Researcher: The target is a CBS domain-containing protein from Alteromonadaceae.

Target sequence: MHALNLYKTEAIDTLAWPVVENTITVNSSAMAVFTDFKQHLPHVIDARTPATKVESIMRQSHVRMMLVVNSHNRFIGIVTSHDVSEQQIIKRISELKATREELTVHDFMRPKTSLMSFDFTELTHSSVGDVIETLKDYGQHHCLVMDRDTHEVRGVISVSDIARELRLPLDIQGRPTFAELITILAA

Starting minibinder: MEQLMELLREIFGDRLDSLMRRGELIVMYDPDLNTAYVIYKHYLIEFVFDGDKADIYLSRTAPSQ

Modeller: All the structures here, and every gain or loss in binding, are computed rather than measured.

Researcher: Does the binder bind the target better with E46I and Y57L?

Modeller: No, it is predicted to bind worse. In the starting design, binder Glu46 on strand 3 forms a salt bridge with target Arg167, and Tyr57 on strand 4 rests against target Arg175. Isoleucine cannot pair with a charge, and leucine lacks the ring. The variant has no reliable placement, so the starting design remains the baseline.

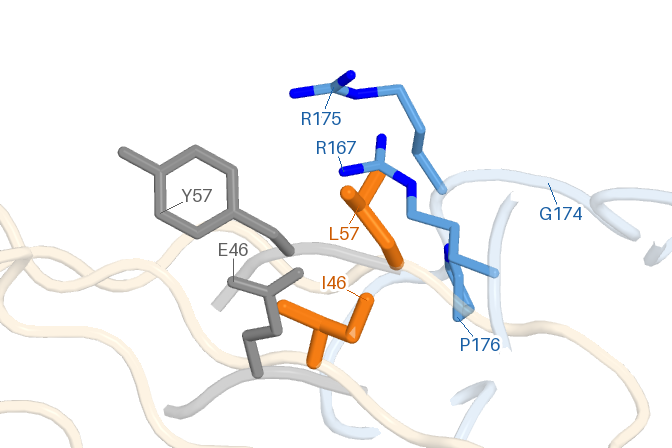
E46I and Y57L near target Arg167 and Arg175, with old side chains gray, new ones orange and target residues blue. Each close-up shows one of several predicted models, with close polar atoms joined by dashes; a bond that most other predictions lack is treated as absent in the text.

Researcher: What is the expected effect of Y43R and S59M?

Modeller: They are expected to diminish binding. Binder Tyr43 on strand 3 lies against target Ile184, while Ser59 on strand 4 only grazes the loop around target Ile172. Arginine may suit that nonpolar neighbour poorly, but the complex is too uncertain to tell.

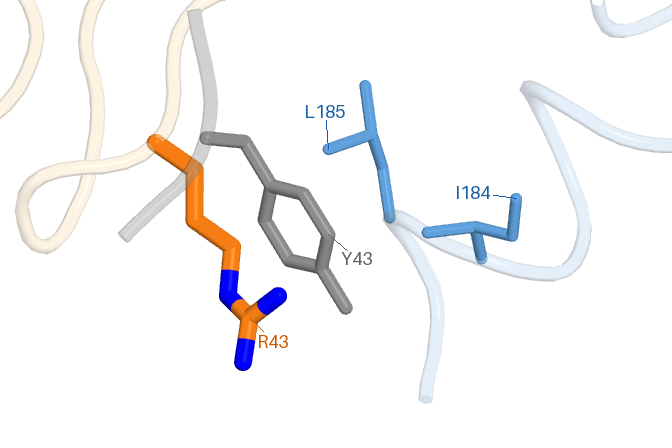
Y43R beside target Ile184 and Leu185, with the variant overlaid on the earlier pose.

Researcher: I'm thinking about M1N with M5E. Worth it?

Modeller: Probably, yes. A gain in binding is predicted, and this variant becomes the baseline. Binder position 1 is at the chain's tip and position 5 is in helix 1. Neither holds a lasting contact with the target before or after, so contacts don't explain the gain.

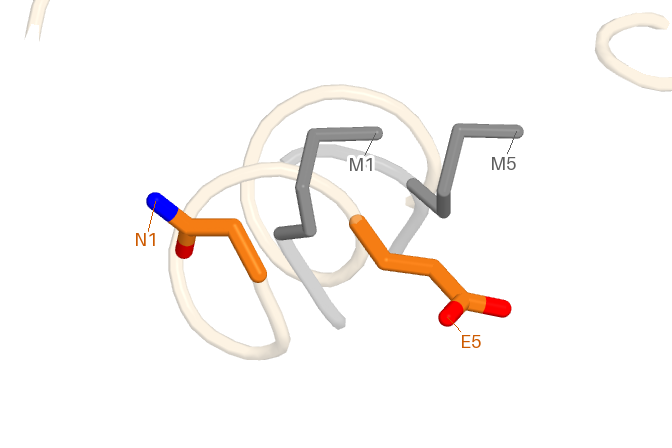
M1N and M5E, with no target residue near enough to draw.

Researcher: In the model, do M28N and D32G tighten or loosen the complex?

Modeller: They loosen it greatly, leaving no dependable modelled arrangement. Binder Met28 on strand 1 fills a nonpolar patch of target Ile132, Val159, Ile162 and Ala163. Binder Asp32, in the following loop, hydrogen-bonds to target Thr80 and His141. Asparagine is short and polar for that patch, and glycine has no side chain to bond with, so both could contribute.

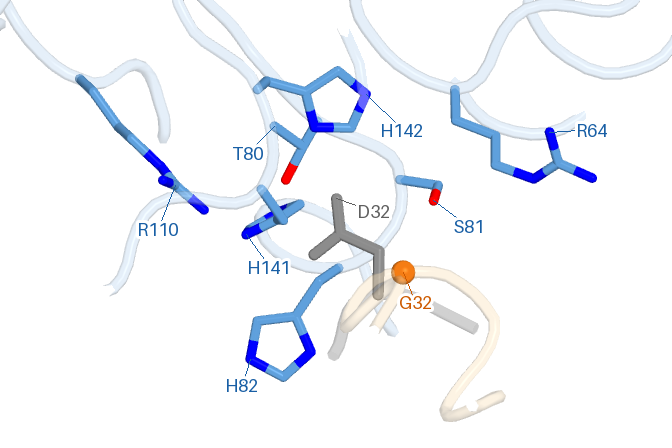
D32G near target Thr80, His82 and His141, with the variant overlaid on the earlier pose.

Researcher: Is binding better with M28F and F47I?

Modeller: No, it is predicted to be about the same, so the baseline stays. Binder Phe28 keeps target Ile132 and Val159 but loses Ile162 and Ala163. On strand 3, Ile47 gives up the contact Phe47 had with target Leu181. New hydrogen bonds, from binder Asp32 to the target's His82 backbone and from binder Glu46 to target Gln173, may compensate.

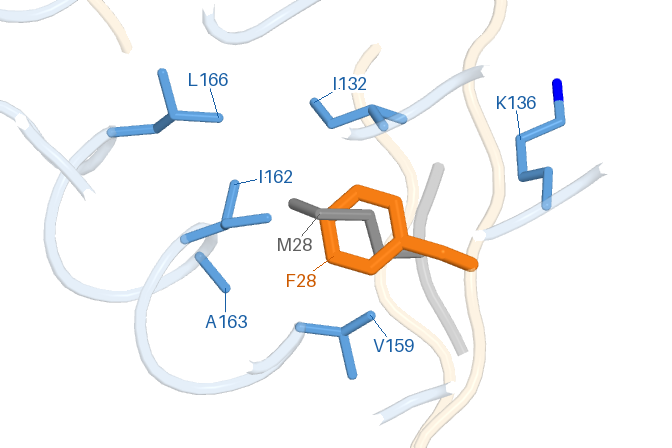
M28F among target Ile132, Val159, Ile162 and Ala163.

Researcher: What should I expect from L33K and Y43F?

Modeller: Weaker predicted binding, with the binder's position unresolved. Leu33, in a binder loop, leans on target Arg64, where lysine would bring like charges together. Phenylalanine keeps the ring that binder Tyr43 sets against target Ile184 and Leu185, but drops its hydroxyl. Repulsion is plausible, though neither substitution is tested alone.

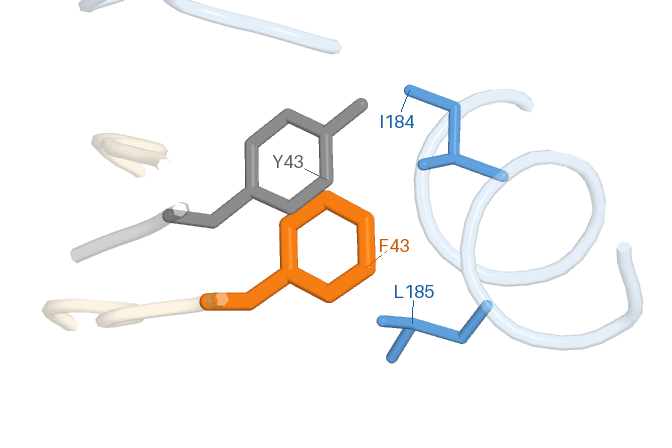
Y43F next to target Ile184 and Leu185.

Researcher: Are D32S and E46L worth making?

Modeller: Probably not; binding is predicted to fall sharply, and no clear docking emerges. Serine is shorter than binder Asp32 and uncharged, so it may fail to bridge target Thr80 and His141. Binder Glu46 has no stable target partner in this baseline, but leucine there could still matter.

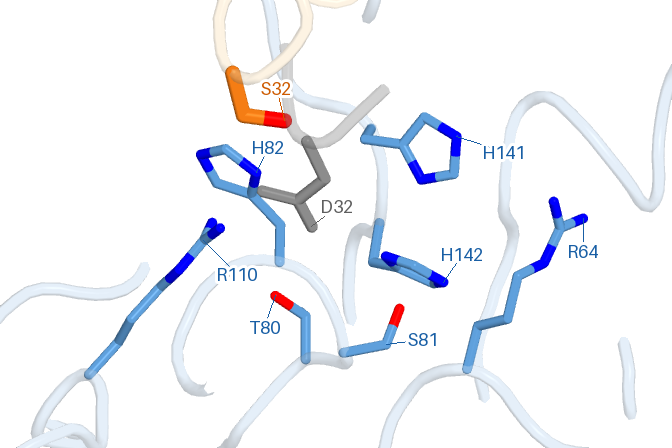
D32S near target Thr80, His82 and His141.

Researcher: Do D32G and L44A tighten or loosen the modelled complex?

Modeller: They loosen it. Binder Gly32 only skims target Thr80, His82 and Arg110, and the aspartate's hydrogen bonds are gone. On strand 3, Ala44 still meets target Arg167, as Leu44 does. That points toward the missing aspartate, although the smaller alanine may cost something too.

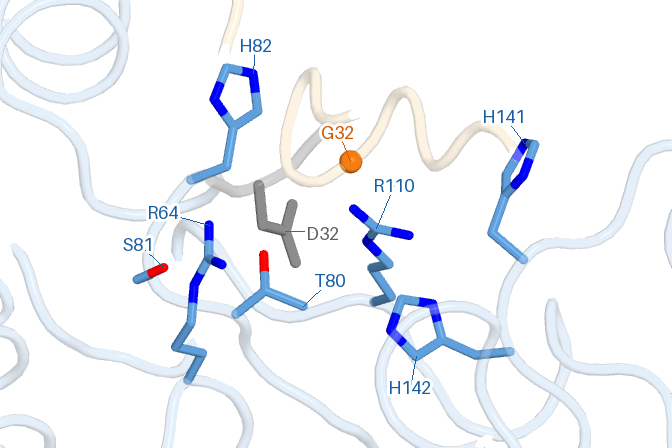
D32G beside target Thr80, His82, Arg110 and His141.

Researcher: Does the binder do better with D30L and K41F?

Modeller: No, much worse in the prediction, with no trustworthy fit to the target. Binder Asp30 on strand 1 sits at the fringe of target His141, Val159 and Ser160, and Lys41, in a loop, just brushes target Ala187. Both substitutions trade charge for nonpolar bulk, but such light contacts don't explain so large a drop.

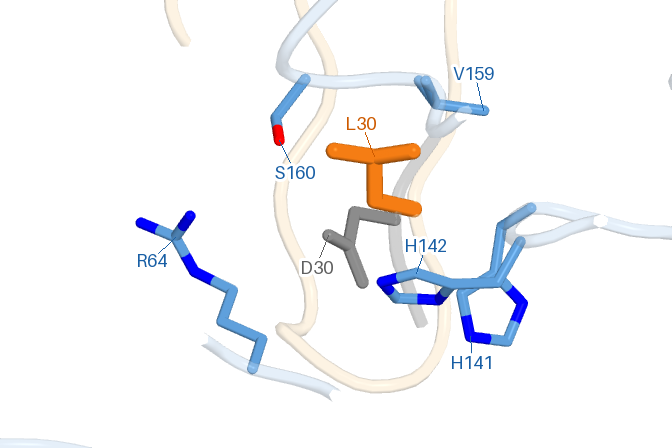
D30L near target His141, Val159 and Ser160, with the variant overlaid on the earlier pose.

Researcher: What is the expected effect of I11F and I39M?

Modeller: They are expected to diminish binding greatly. Binder Ile11 on helix 1 nestles against target Phe178 and Leu185, and Ile39 on strand 2 meets target Leu166. Both replacements stay hydrophobic, so shape may be the problem, though the model cannot settle on a complex that would show it.

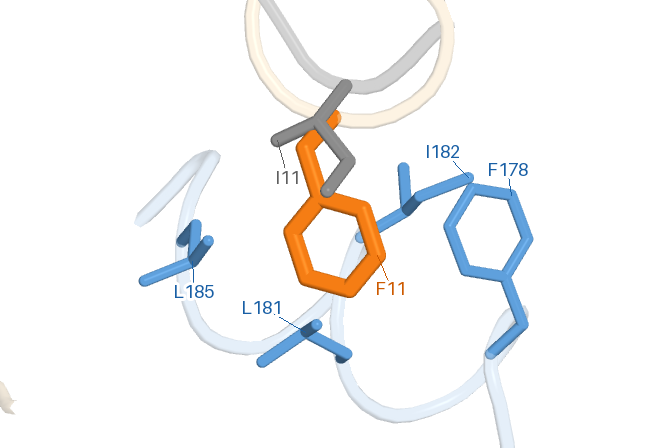
I11F by target Phe178 and Leu185, with the variant overlaid on the earlier pose.

Researcher: How about D30N with I39V?

Modeller: Probably not worth it; a steep fall in binding is predicted, and the placement is unreliable. Asparagine removes binder Asp30's charge near target His141, while valine shortens the side chain reaching target Leu166. Either small change could affect the interface or the binder's own fold.

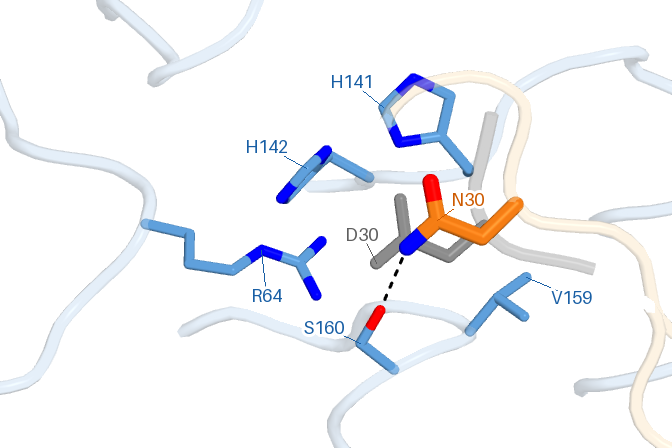
D30N near target His141, Val159 and Ser160.

Researcher: In the model, do L7M and I56A tighten or loosen the complex?

Modeller: They tighten the modelled complex, giving a new baseline. On helix 1, binder Met7 touches target Phe178 just as Leu7 does. On strand 4, Ala56 largely surrenders Ile56's contacts with target Pro176, Phe178 and Leu181. Meanwhile binder Glu46 and Tyr57 engage target Gln173, and binder Arg60 gains a backbone hydrogen bond with target Leu168. Those gains may outweigh the lost packing, but neither substitution can be credited alone.

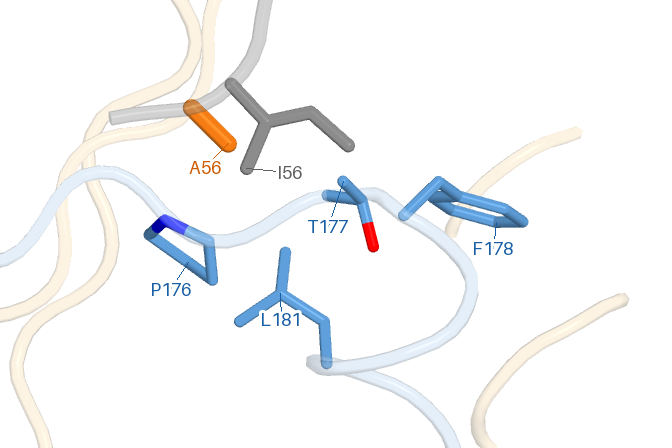
I56A facing target Pro176, Phe178 and Leu181.

Researcher: Is binding better with D30N and Y57K?

Modeller: No, it is predicted to be far worse. Binder Tyr57 lies along target Gln173 and Arg175, whereas Lys57 puts a positive charge near that arginine, which probably repels it. Binder Glu46 also loses its bond to Gln173. At binder position 30, the contact shifts from target Val159 to His141, and this substitution may share the blame.

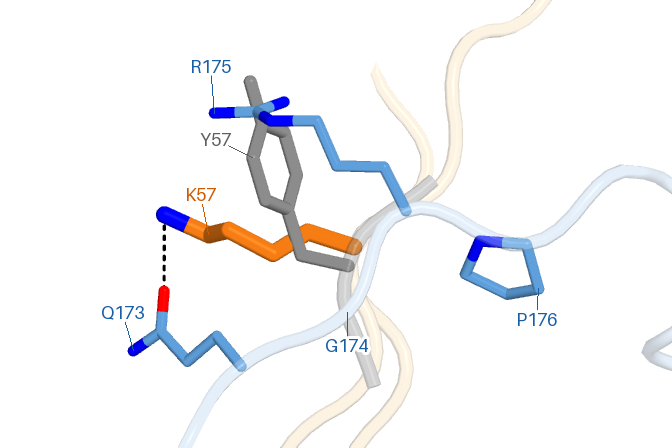
Y57K near target Gln173 and Arg175.

Researcher: What do you expect from I45M and L58Q?

Modeller: A large predicted loss, with no convincing bound arrangement. Binder Ile45 on strand 3 contacts target Leu181 and Leu185. Leu58 on strand 4 covers target Pro176 and forms a backbone hydrogen bond with Gly174. Glutamine could keep that bond in principle, but its polar tip seems ill suited to the proline's nonpolar ring.

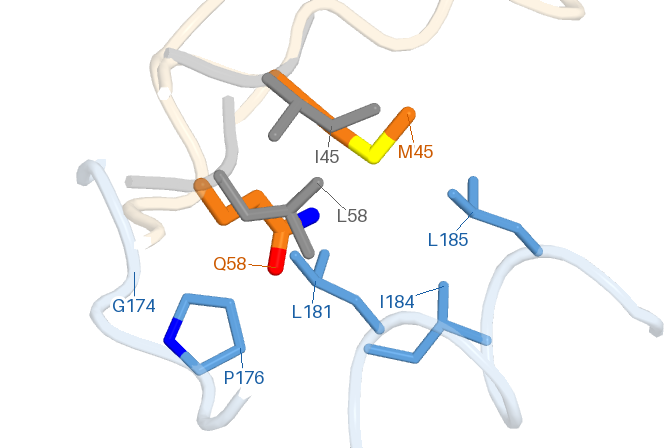
I45M and L58Q near target Pro176, Leu181 and Leu185, with the variant overlaid on the earlier pose.

Researcher: Would A56S and Y57S be worth it?

Modeller: Not for binding; little change is expected, and the baseline stands. Binder Ser56 stays as marginal a contact as alanine. Ser57 still touches target Gln173 and Arg175 and adds a hydrogen bond to Gln173. The ring thus seems dispensable when a neutral polar group takes over.

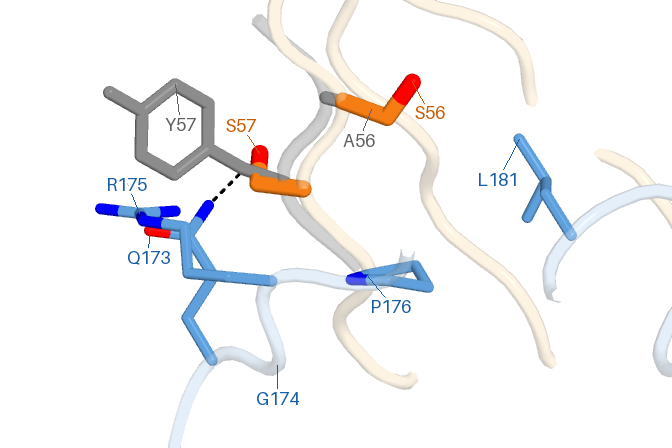
A56S and Y57S along target Gln173, Arg175 and Pro176.

Researcher: Do D30L and I45M tighten or loosen the modelled complex?

Modeller: They loosen it. Binder Met45 keeps target Leu181 and Leu185, and Leu30 adds target His141 to its Val159 contact. Nearby, however, binder Pro31 loses His141, Met28 loses target Ile162, and Asp32 exchanges its bond to target Thr80 for a salt bridge with Arg110. Asp30 may help position this stretch, which would fit the predicted loss in every variant that replaces it.

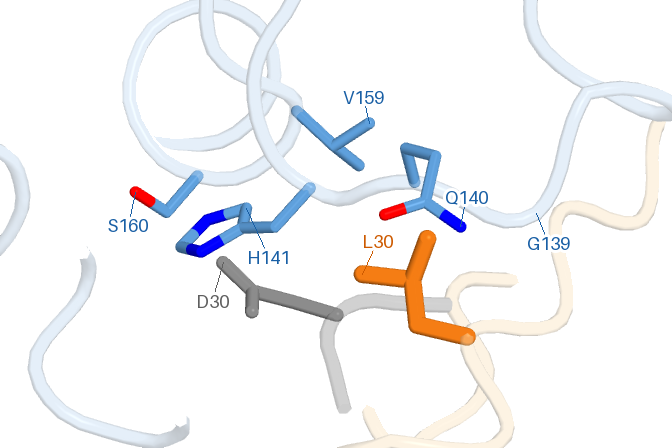
D30L near target His141 and Val159.

Researcher: Does the binder bind better with E46D and A56I?

Modeller: Yes, it is predicted to, and both are carried forward. Binder Asp46 forms a salt bridge with target Arg167 in place of glutamate's hydrogen bond to Gln173. Restored Ile56 again meets target Pro176, Phe178 and Leu181, and binder Leu58 regains target Ile184. Either substitution may help, and the earlier gain need not have come from alanine.

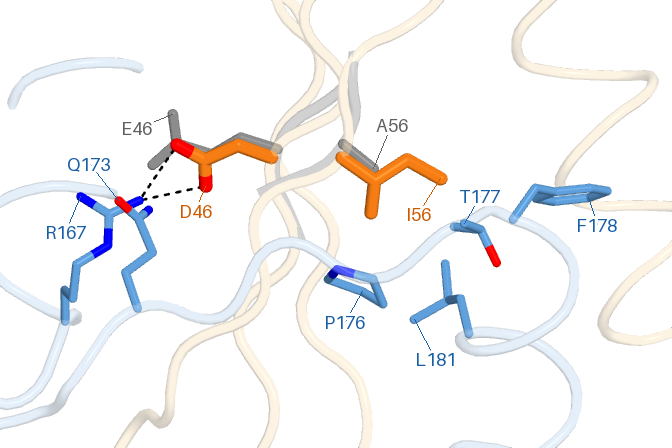
E46D and A56I near target Arg167, Pro176, Phe178 and Leu181.

Researcher: Which design is best overall?

Modeller: This last variant, carrying M1N, M5E, L7M and E46D. Its predicted binding is far better than the starting design's, and its modelled interface is confident.

Final sequence: NEQLEEMLREIFGDRLDSLMRRGELIVMYDPDLNTAYVIYKHYLIDFVFDGDKADIYLSRTAPSQ

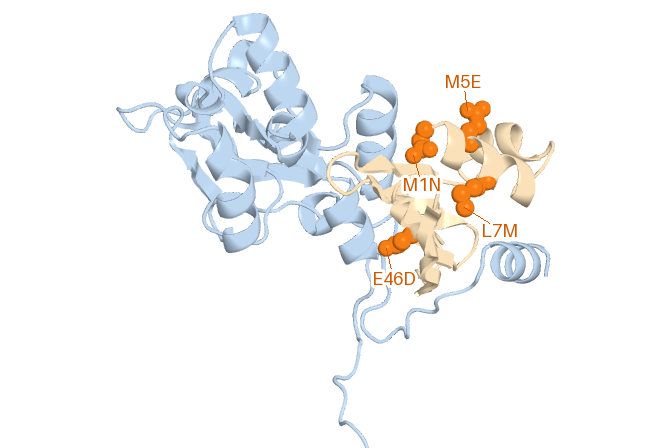
The final complex, with the target pale blue, the binder pale orange and side chains that differ from the start as orange spheres.

Researcher: What does this target want from a binder?

Modeller: The predictions favor nonpolar side chains over two patches. Binder Met7, Ile11, Tyr43, Ile45, Phe47, Ile56 and Leu58 cover the target surface formed by Pro176, Phe178, Leu181, Ile184 and Leu185. Binder Met28 and Tyr37 cover the patch around target Val159 and Ala163. Some reshaping is tolerated at binder positions 28, 47 and 56.

They also favor aspartate at binder position 32, bonding to target Thr80 and His141, aspartate at 30, and an acid at 46, within reach of target Arg167. Position 57 accepts tyrosine or serine, while the backbone at 58 and 60 bonds to target Gly174 and Leu168.

The predictions argue against positive charges facing target Arg64 or Arg175, polar side chains at binder positions 28 and 58, removing those acids, and altering Ile11, Ile39 or Tyr43. Because the substitutions come in pairs, each of these preferences is an inference.